# Fitting a helical minibinder to an arginine-rich face of YlxR

A lone tryptophan sits on a strand of this target, a YlxR family protein from Actinomycetota, in a site crowded with arginines. Arginine offers a partner both a positively charged tip for salt bridges and a long stem to pack against.

The target sequence: MAPLRTCIGCRRTAPPGELQRVVRRPDGTLVIGRDLPGRGAWLCAGSLACVDLAARKRAFPRALRAEITPEAVTGLRAAVAERARMKGCATTGPETGTGPETGTREEYRR

The starting design, a 67-residue minibinder that meets the site with two helices: LFEEEEEAELRERIIESLEDILFDLMDILDELEERGNGENAYIIRILIIIIDILYEIIDALEEEEED

A model of the two together, with the target as the first chain:
């Protein structure tokens, strides 16, 4: 009897460990966090396709009962991708093209 | 003829309403599980049953829509 949740994108039902909980912060950003307060929505963990599907269905404002900007969804998509990378790769190798001591113009093409 | 179009529009609105209810129930379930200390297990079971039923209804309605 695992307490199941349903993905707001594809409507797949799965244990919470297979999903990611998304919460809207007061500033309008979407963040991933199981323990965050407030109204949440569930998505298949690591699935960019489910994020995109939920956006196409306009599921985010419906599930979160709040206005959700396209920028917020884009930020969530990036967070989902970043989280998946952290799980699959503990550390990324060395930096590329941005040496900290170069006095580089980080605003500048390398 | 026109009845088919009205029926399809009504079905779509019903599906959306059921999804909205499902979203609300899942949020309530999350709250009860996070704040619960086991006292809400009875209510949580009932919510899970309702969610499952709503999901099946939505699936059935979507199958008719494809036809």
């Amino acid at each position: 009897m695992a307490p199941l949740r349903t993905c707001i994108g594809c409507r797949r039902t799965a244990p919470p460990g297979e999903l990611q909980r998304v919460v809207r912060r007061p500033d309008g950003t979407l963040v991933i966090g199981r323990d965050l307060p407030g109204r949440g929505a569930w998505l298949c963990a690591g699935s960019l396709a489910c994020v995109d599907l939920a956006a196409r269905k306009r599921a985010f404002p419906r599930a979160l009962r709040a206005e959700i900007t396209p920028e917020a969804v884009t930020g969530l998509r990036a967070a989902v991708a970043e989280r998946a990378r952290m799980k699959g790769c503990a550390t990324t190798g060395p930096e590329t093209g941005t040496g900290p001591e170069t006095g580089t113009r980080e605003e500048y093409r390398r | 003829l026109f009845e088919e179009e009205e029926e399809a529009e009504l079905r779509e609105r019903i599906i959306e309403s059921l999804e909205d209810i499902l979203f609300d129930l899942m949020d309530i379930l999350d709250e009860l599980e996070e704040r619960g200390n086991g006292e809400n297990a009875y209510i949580i079971r009932i919510l899970i049953i309702i969610i499952d039923i709503l999901y099946e209804i939505i699936d059935a309605l979507e199958e008719e829509e494809e036809d």

All structures here are predictions, and every effect on binding is judged from the computed quality of the interface, not measured. Each candidate carries substitutions made in the template, meaning the best design so far.

## The first helix and its neighbours

The first candidate combines F23A and M26F, and the modelled interface deteriorates. In the template's first helix, Phe23 nestles against the target's Ile8, Arg62 and Ala63, while Met26 rests on the target's Thr6. The candidate cannot be placed reliably on the target. Alanine may leave a hollow and the new ring may crowd Thr6, but the two effects cannot be separated.

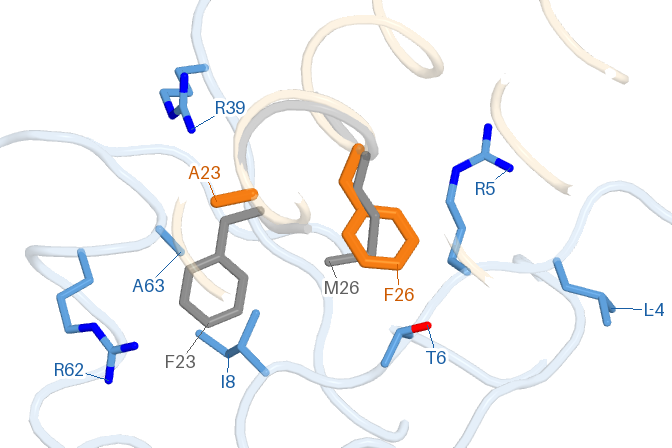
F23A and M26F overlaid on the template's pose near target Thr6, Ile8, Arg62 and Ala63, with old side chains gray, new ones orange and target residues blue. Here and below, any dashes link polar atoms that lie close in one sampled model; the discussion ignores those that don't recur across predictions.

With D27W and E33D, the modelled interface improves, and both substitutions enter the template. Binder Trp27 gives up a salt bridge to the target's Arg39 but still lies against it, a pairing that suits an aromatic ring. The shorter Asp33 keeps glutamate's contact with target Pro3 and its salt bridge to target Arg5. The binder's Leu29 and Ile48 now reach Pro3, and its Met26 reaches Arg5, so a snugger fit may explain the gain.

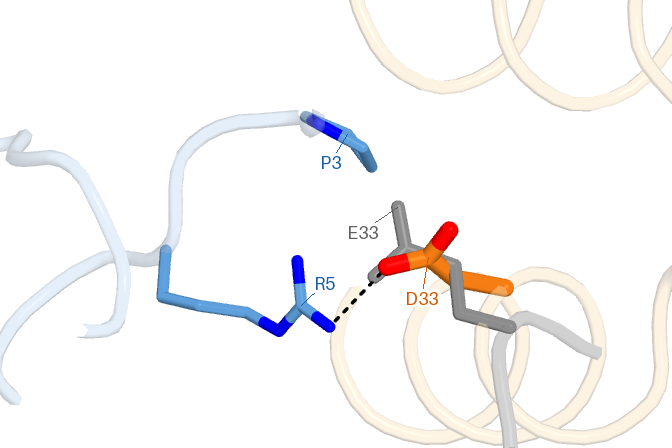
E33D beside the target's Pro3 and Arg5.

Next come W27E and E62W, which make the modelled interface deteriorate. They remove the binder's ring from target Arg39 and, on the second helix, the acid that pairs with target Arg11. No dependable pose emerges. Returning a negative charge to position 27 is evidently not enough to carry this pair, and the template stands.

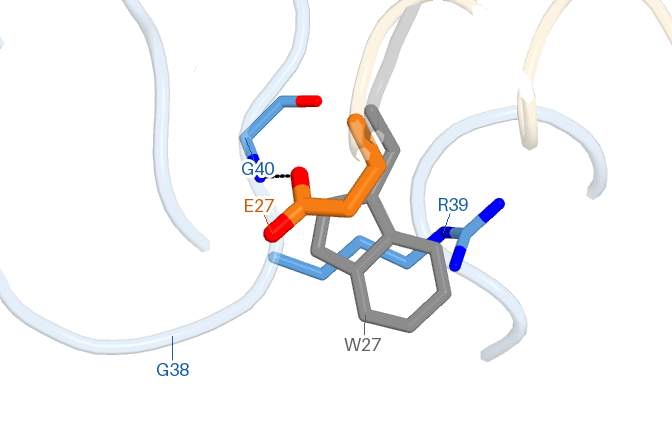
W27E next to the target's Gly38, Arg39 and Gly40.

The modelled interface deteriorates sharply under E19D and D30N. In the template's first helix, Glu19 forms salt bridges with the target's Arg11, Lys57 and Arg62. Binder Asp30 pairs with the target's Arg5 and Arg21 and leans on its tryptophan, Trp42. One substitution merely shortens an acid and the other neutralizes one, yet the binder's placement becomes uncertain. Reach at 19, charge at 30, or both probably matter.

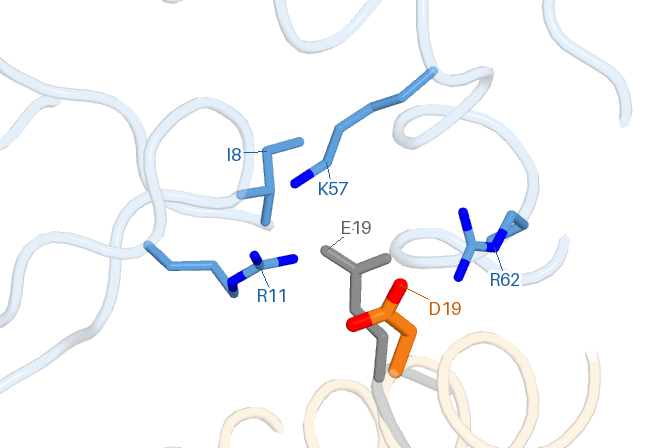
E19D superimposed on the template's pose, among target Ile8, Arg11, Lys57 and Arg62.

## Both helices along the target's N-terminal stretch

I48Q and Y55L, both on the second helix, improve the modelled interface and are carried forward. Binder Tyr55 lay against the target's Arg11, whereas Leu55 touches target Thr6 as well. Binder Gln48 only grazes the target's Pro3 and Leu4, where isoleucine had rested on Pro3, and the binder's Leu29 also slips off that proline. A compact leucine may fit the target's strands better, though neither substitution is tested alone.

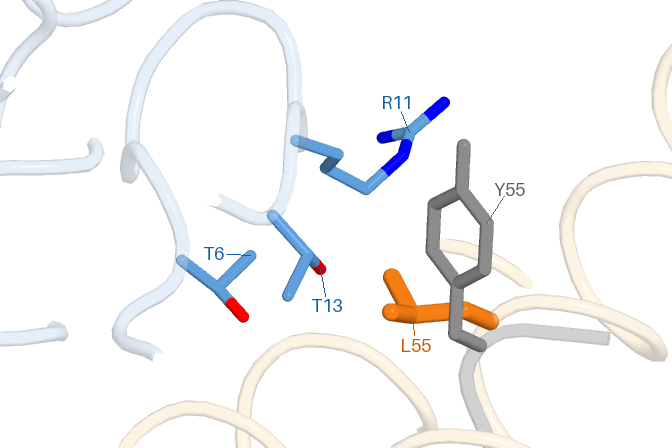
Y55L facing the target's Thr6, Arg11 and Thr13.

When D20T, W27N, D33E and E34A arrive together, the modelled interface deteriorates badly. In the template's first helix, Asp20 pairs with target Arg62, Trp27 covers target Arg39, Asp33 engages target Pro3 and Arg5, and Glu34 just brushes target Arg34. The candidate has no trustworthy pose. Shedding two acids beside such a positive surface is a plausible cause, but any of the four could contribute.

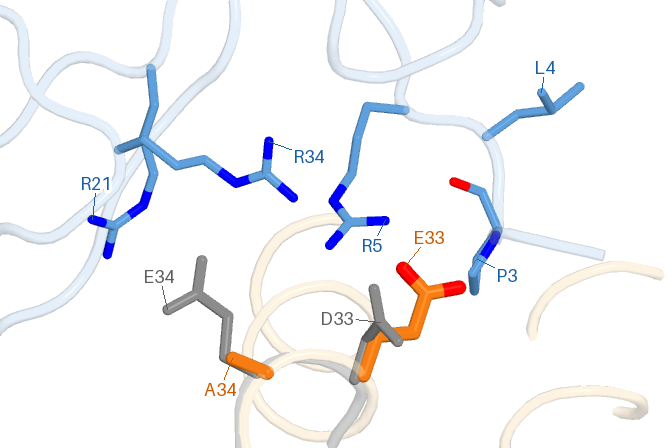
D33E and E34A laid over the template's pose, near target Pro3, Arg5, Arg21 and Arg34.

For E4S, M26N, W27N and N40D, the modelled interface improves, making this candidate the template. Binder Asn26 keeps methionine's contact with target Thr6, hydrogen-bonds to its backbone and also touches target Arg5. Binder Asn27 stays against the target's Arg39 and adds a hydrogen bond to the backbone of neighbouring Gly40. Elsewhere, the binder's Glu16 and Asp20 settle onto target Arg62, and its Glu19 onto target Arg11.

Binder positions 4 and 40 have no lasting target contact before or after, so the likelier contributors are the amides, which suit exposed backbone. W27N also appears in the previous candidate, a reminder that a group's result is no verdict on each member.

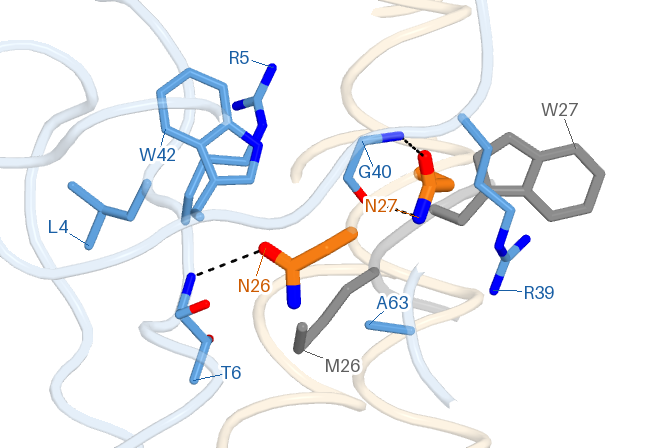
M26N and W27N alongside the target's Arg5, Thr6, Arg39 and Gly40.

D33F with L55W brings a steep deterioration of the modelled interface. Binder Phe33 lies against the target's Ala2 and Pro3 but forfeits aspartate's salt bridges to target Arg5 and Arg34. Binder Trp55 keeps leucine's contact with target Arg11 and adds packing and a hydrogen bond at target Thr6. Meanwhile, the binder's Asn26 loses Arg5 and its Ile58 loses Arg11. The rings' new contacts seem a poor trade for lost charge and disturbed neighbours.

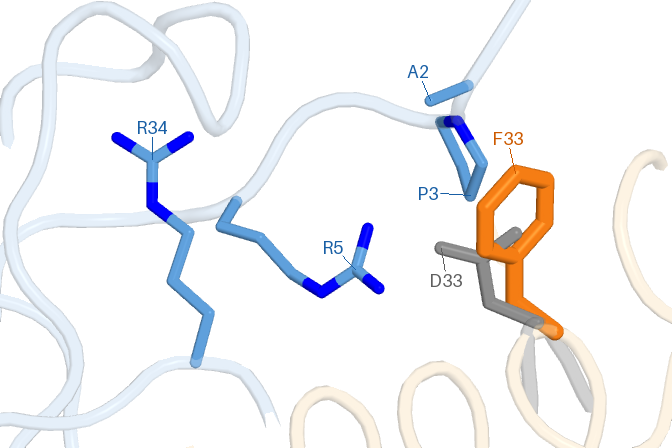
D33F with the target's Ala2, Pro3, Arg5 and Arg34.

The second-helix pair Q48R and I58W makes the modelled interface deteriorate markedly. In the current template, Gln48 touches target Pro3 and hydrogen-bonds to the backbone of target Leu4, whereas Arg48 simply rests on Leu4. Binder Trp58 meets target Arg11, as isoleucine did. The first helix gains contacts with target Arg5 and Trp42, but its Asp20 stops packing against target Arg62. The lost hydrogen bond, or a positive charge brought to a positive surface, could be responsible.

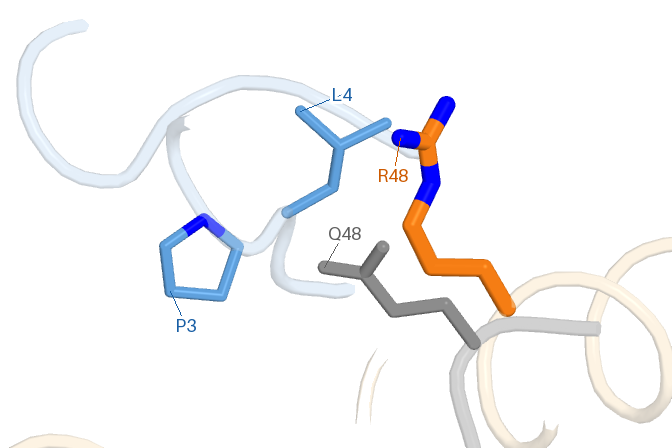
Q48R beside the target's Pro3 and Leu4.

## The polar side chains facing the arginines

A candidate carrying D24E, N26Y, D30G and E62T sees its modelled interface deteriorate severely. In the template, Asp24 pairs with target Arg39 and Arg65, Asn26 bonds to the backbone of target Thr6, Asp30 holds target Arg5, Arg21 and Trp42, and Glu62 pairs with target Arg11. With all four altered, the prediction settles on no clear arrangement. Lost acids and glycine's tendency to loosen a helix are reasonable suspects.

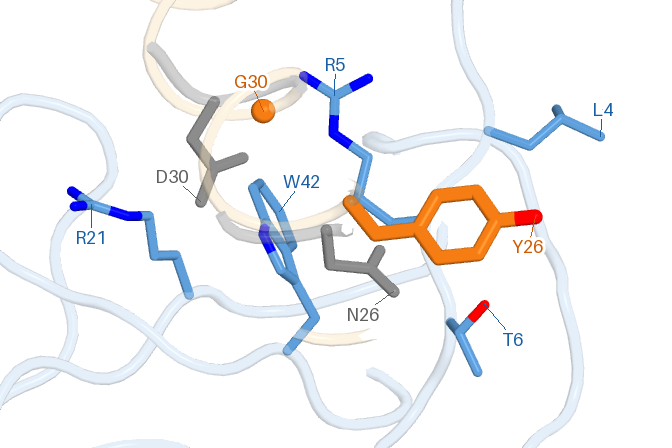
N26Y and D30G near the target's Arg5, Thr6, Arg21 and Trp42.

The modelled interface deteriorates with D20A, D33T, I58V and E62Y. Binder Ala20 lets go of target Arg62, and binder Thr33 offers only a hydrogen bond to target Arg5 in place of aspartate's salt bridges and packing. On the second helix, Val58 and Tyr62 both touch target Arg11, whose salt bridge passes from the binder's Glu62 to its Asp59. That replacement apparently cannot offset the removal of three acids.

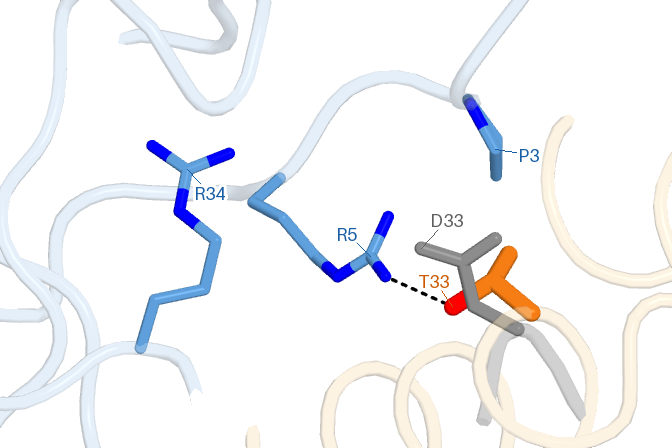
D33T among the target's Pro3, Arg5 and Arg34.

After N26Q, N27Q and D67Q, the modelled interface improves, and the template takes on all three. Binder Gln26 and Gln27, each a carbon longer than asparagine, preserve the backbone hydrogen bonds to target Thr6 and Gly40 and still lie along target Arg5 and Arg39. Position 67, at the binder's tail, remains without a stable contact.

The surrounding packing shifts. Binder Leu29, Asp30 and Leu55 gain it against target Pro3, Arg5 and Thr6 respectively, while binder positions 19, 20 and 26 lose some, and Asp30 drops its salt bridge to target Arg21. Longer amides may seat the helix more comfortably, but these mixed changes do not clearly explain the gain.

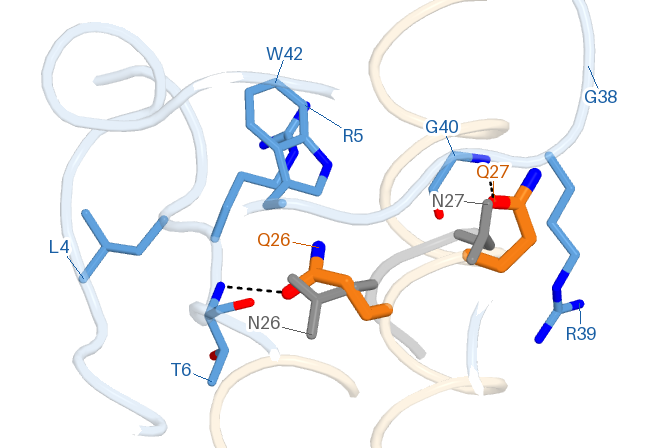
N26Q and N27Q by the target's Arg5, Thr6, Arg39 and Gly40.

D20T and E62D together cause the modelled interface to deteriorate. Binder Thr20 hydrogen-bonds to target Arg62, where aspartate made a salt bridge. The binder's Asp62 retains glutamate's pairing with target Arg11. The lost charge at 20 is the more visible explanation, although the shorter reach at 62 may also cost something.

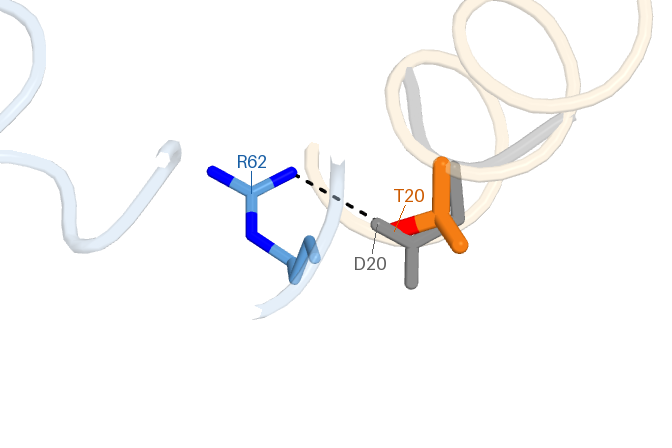
D20T opposite the target's Arg62.

## The nonpolar contacts and their borders

With L29F, I44V, Q48I and L55Q, the modelled interface deteriorates greatly. The template's Leu29 and Ile44 both touch target Pro3, with Leu29 also on target Arg5. Binder Gln48 meets target Leu4, and binder Leu55 spans target Thr6 and Arg11. No convincing pose survives the substitutions, which suggests that this layer is sensitive to side-chain size, polarity or both.

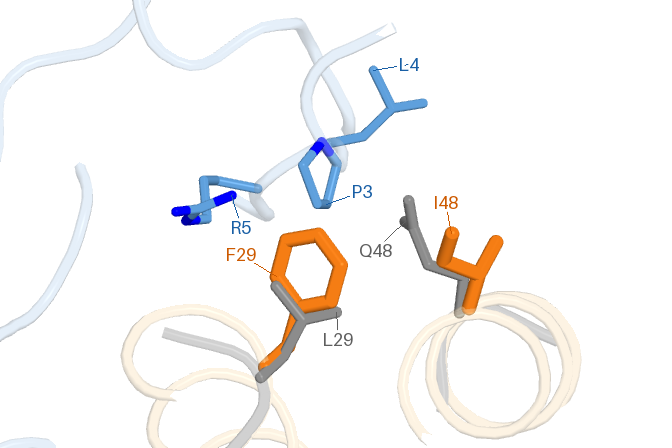
L29F and Q48I mapped onto the template's pose, by target Pro3, Leu4 and Arg5.

E16I, F23I and L29A, all on the first helix, produce a large deterioration in the modelled interface. Binder Ile16 keeps a backbone hydrogen bond to target Arg62 but loses glutamate's salt bridge and packing. Where binder Phe23 covered the target's Ile8, Ala59, Arg62 and Ala63, isoleucine reaches only Ala63. Binder Ala29 falls short of target Pro3 and Arg5, and binder Leu55 leaves target Thr6. Being nonpolar is probably not enough when a side chain is too small to fill the space.

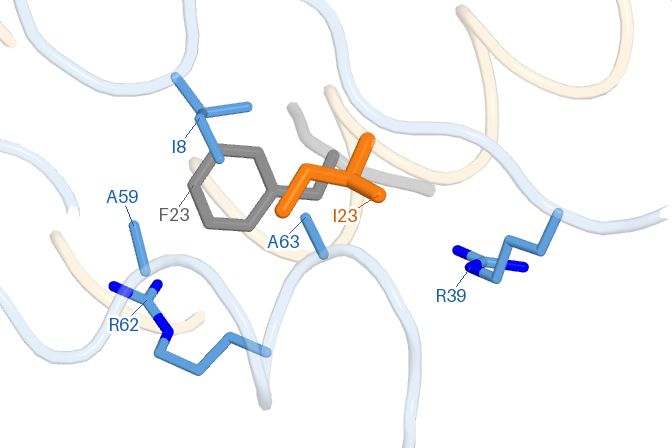
F23I amid the target's Ile8, Arg39, Ala59, Arg62 and Ala63.

Under L22A, D24Y and E62D, the modelled interface deteriorates heavily. The template's Leu22 sits on target Thr6, its Asp24 pairs with target Arg39 and Arg65, and its Glu62 with target Arg11. The candidate's position on the target is unresolved. Since Asp62 kept its salt bridge in an earlier candidate, suspicion falls more on lost packing at 22 or lost charge at 24.

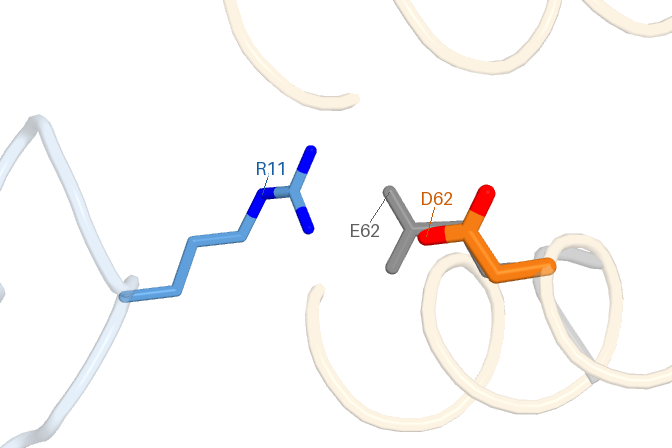
E62D placed on the template's pose, next to target Arg11.

## The interface as a whole

The best design is the candidate that introduced N26Q, N27Q and D67Q: LFESEEEAELRERIIESLEDILFDLQQILDELDERGNGEDAYIIRILQIIIDILLEIIDALEEEEEQ

Relative to the start, it carries E4S, M26Q, D27Q, E33D, N40D, I48Q, Y55L and D67Q. Its modelled interface is much improved and is predicted with confidence.

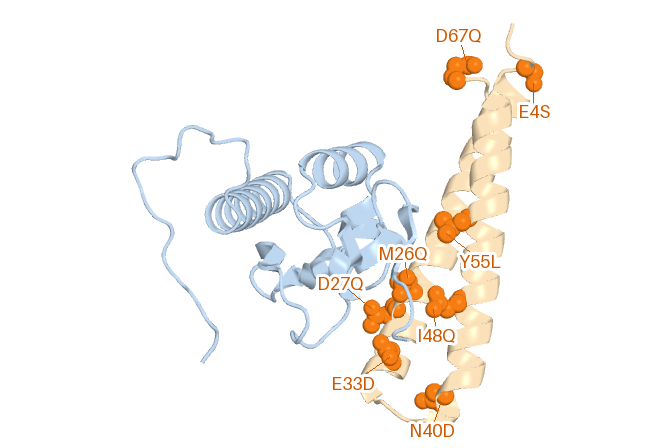
The final complex, with the target pale blue, the binder pale orange and side chains that differ from the start as orange spheres.

Because substitutions always came in groups, preferences at single positions are inferences. The predictions favor a binder that answers the target's arginines with acids: Glu16, Glu19 and Asp20 around target Arg62, Asp24 at target Arg39 and Arg65, Asp30 and Asp33 at target Arg5, and Glu62 at target Arg11. Asp30 also hydrogen-bonds to the target's Trp42. At binder positions 26 and 27 they favor neutral amides, especially glutamine, that can bond to the target's backbone.

For packing, they favor the binder's Phe23 ring on the patch around target Ile8 and Ala63, medium aliphatic side chains at binder positions 22, 29, 44, 55 and 58, and glutamine at 48. They disfavor combinations that strip away the acids above, shrink Leu22, Phe23 or Leu29, put a positive charge at 48, or introduce bulky rings at 26, 33, 55, 58 or 62.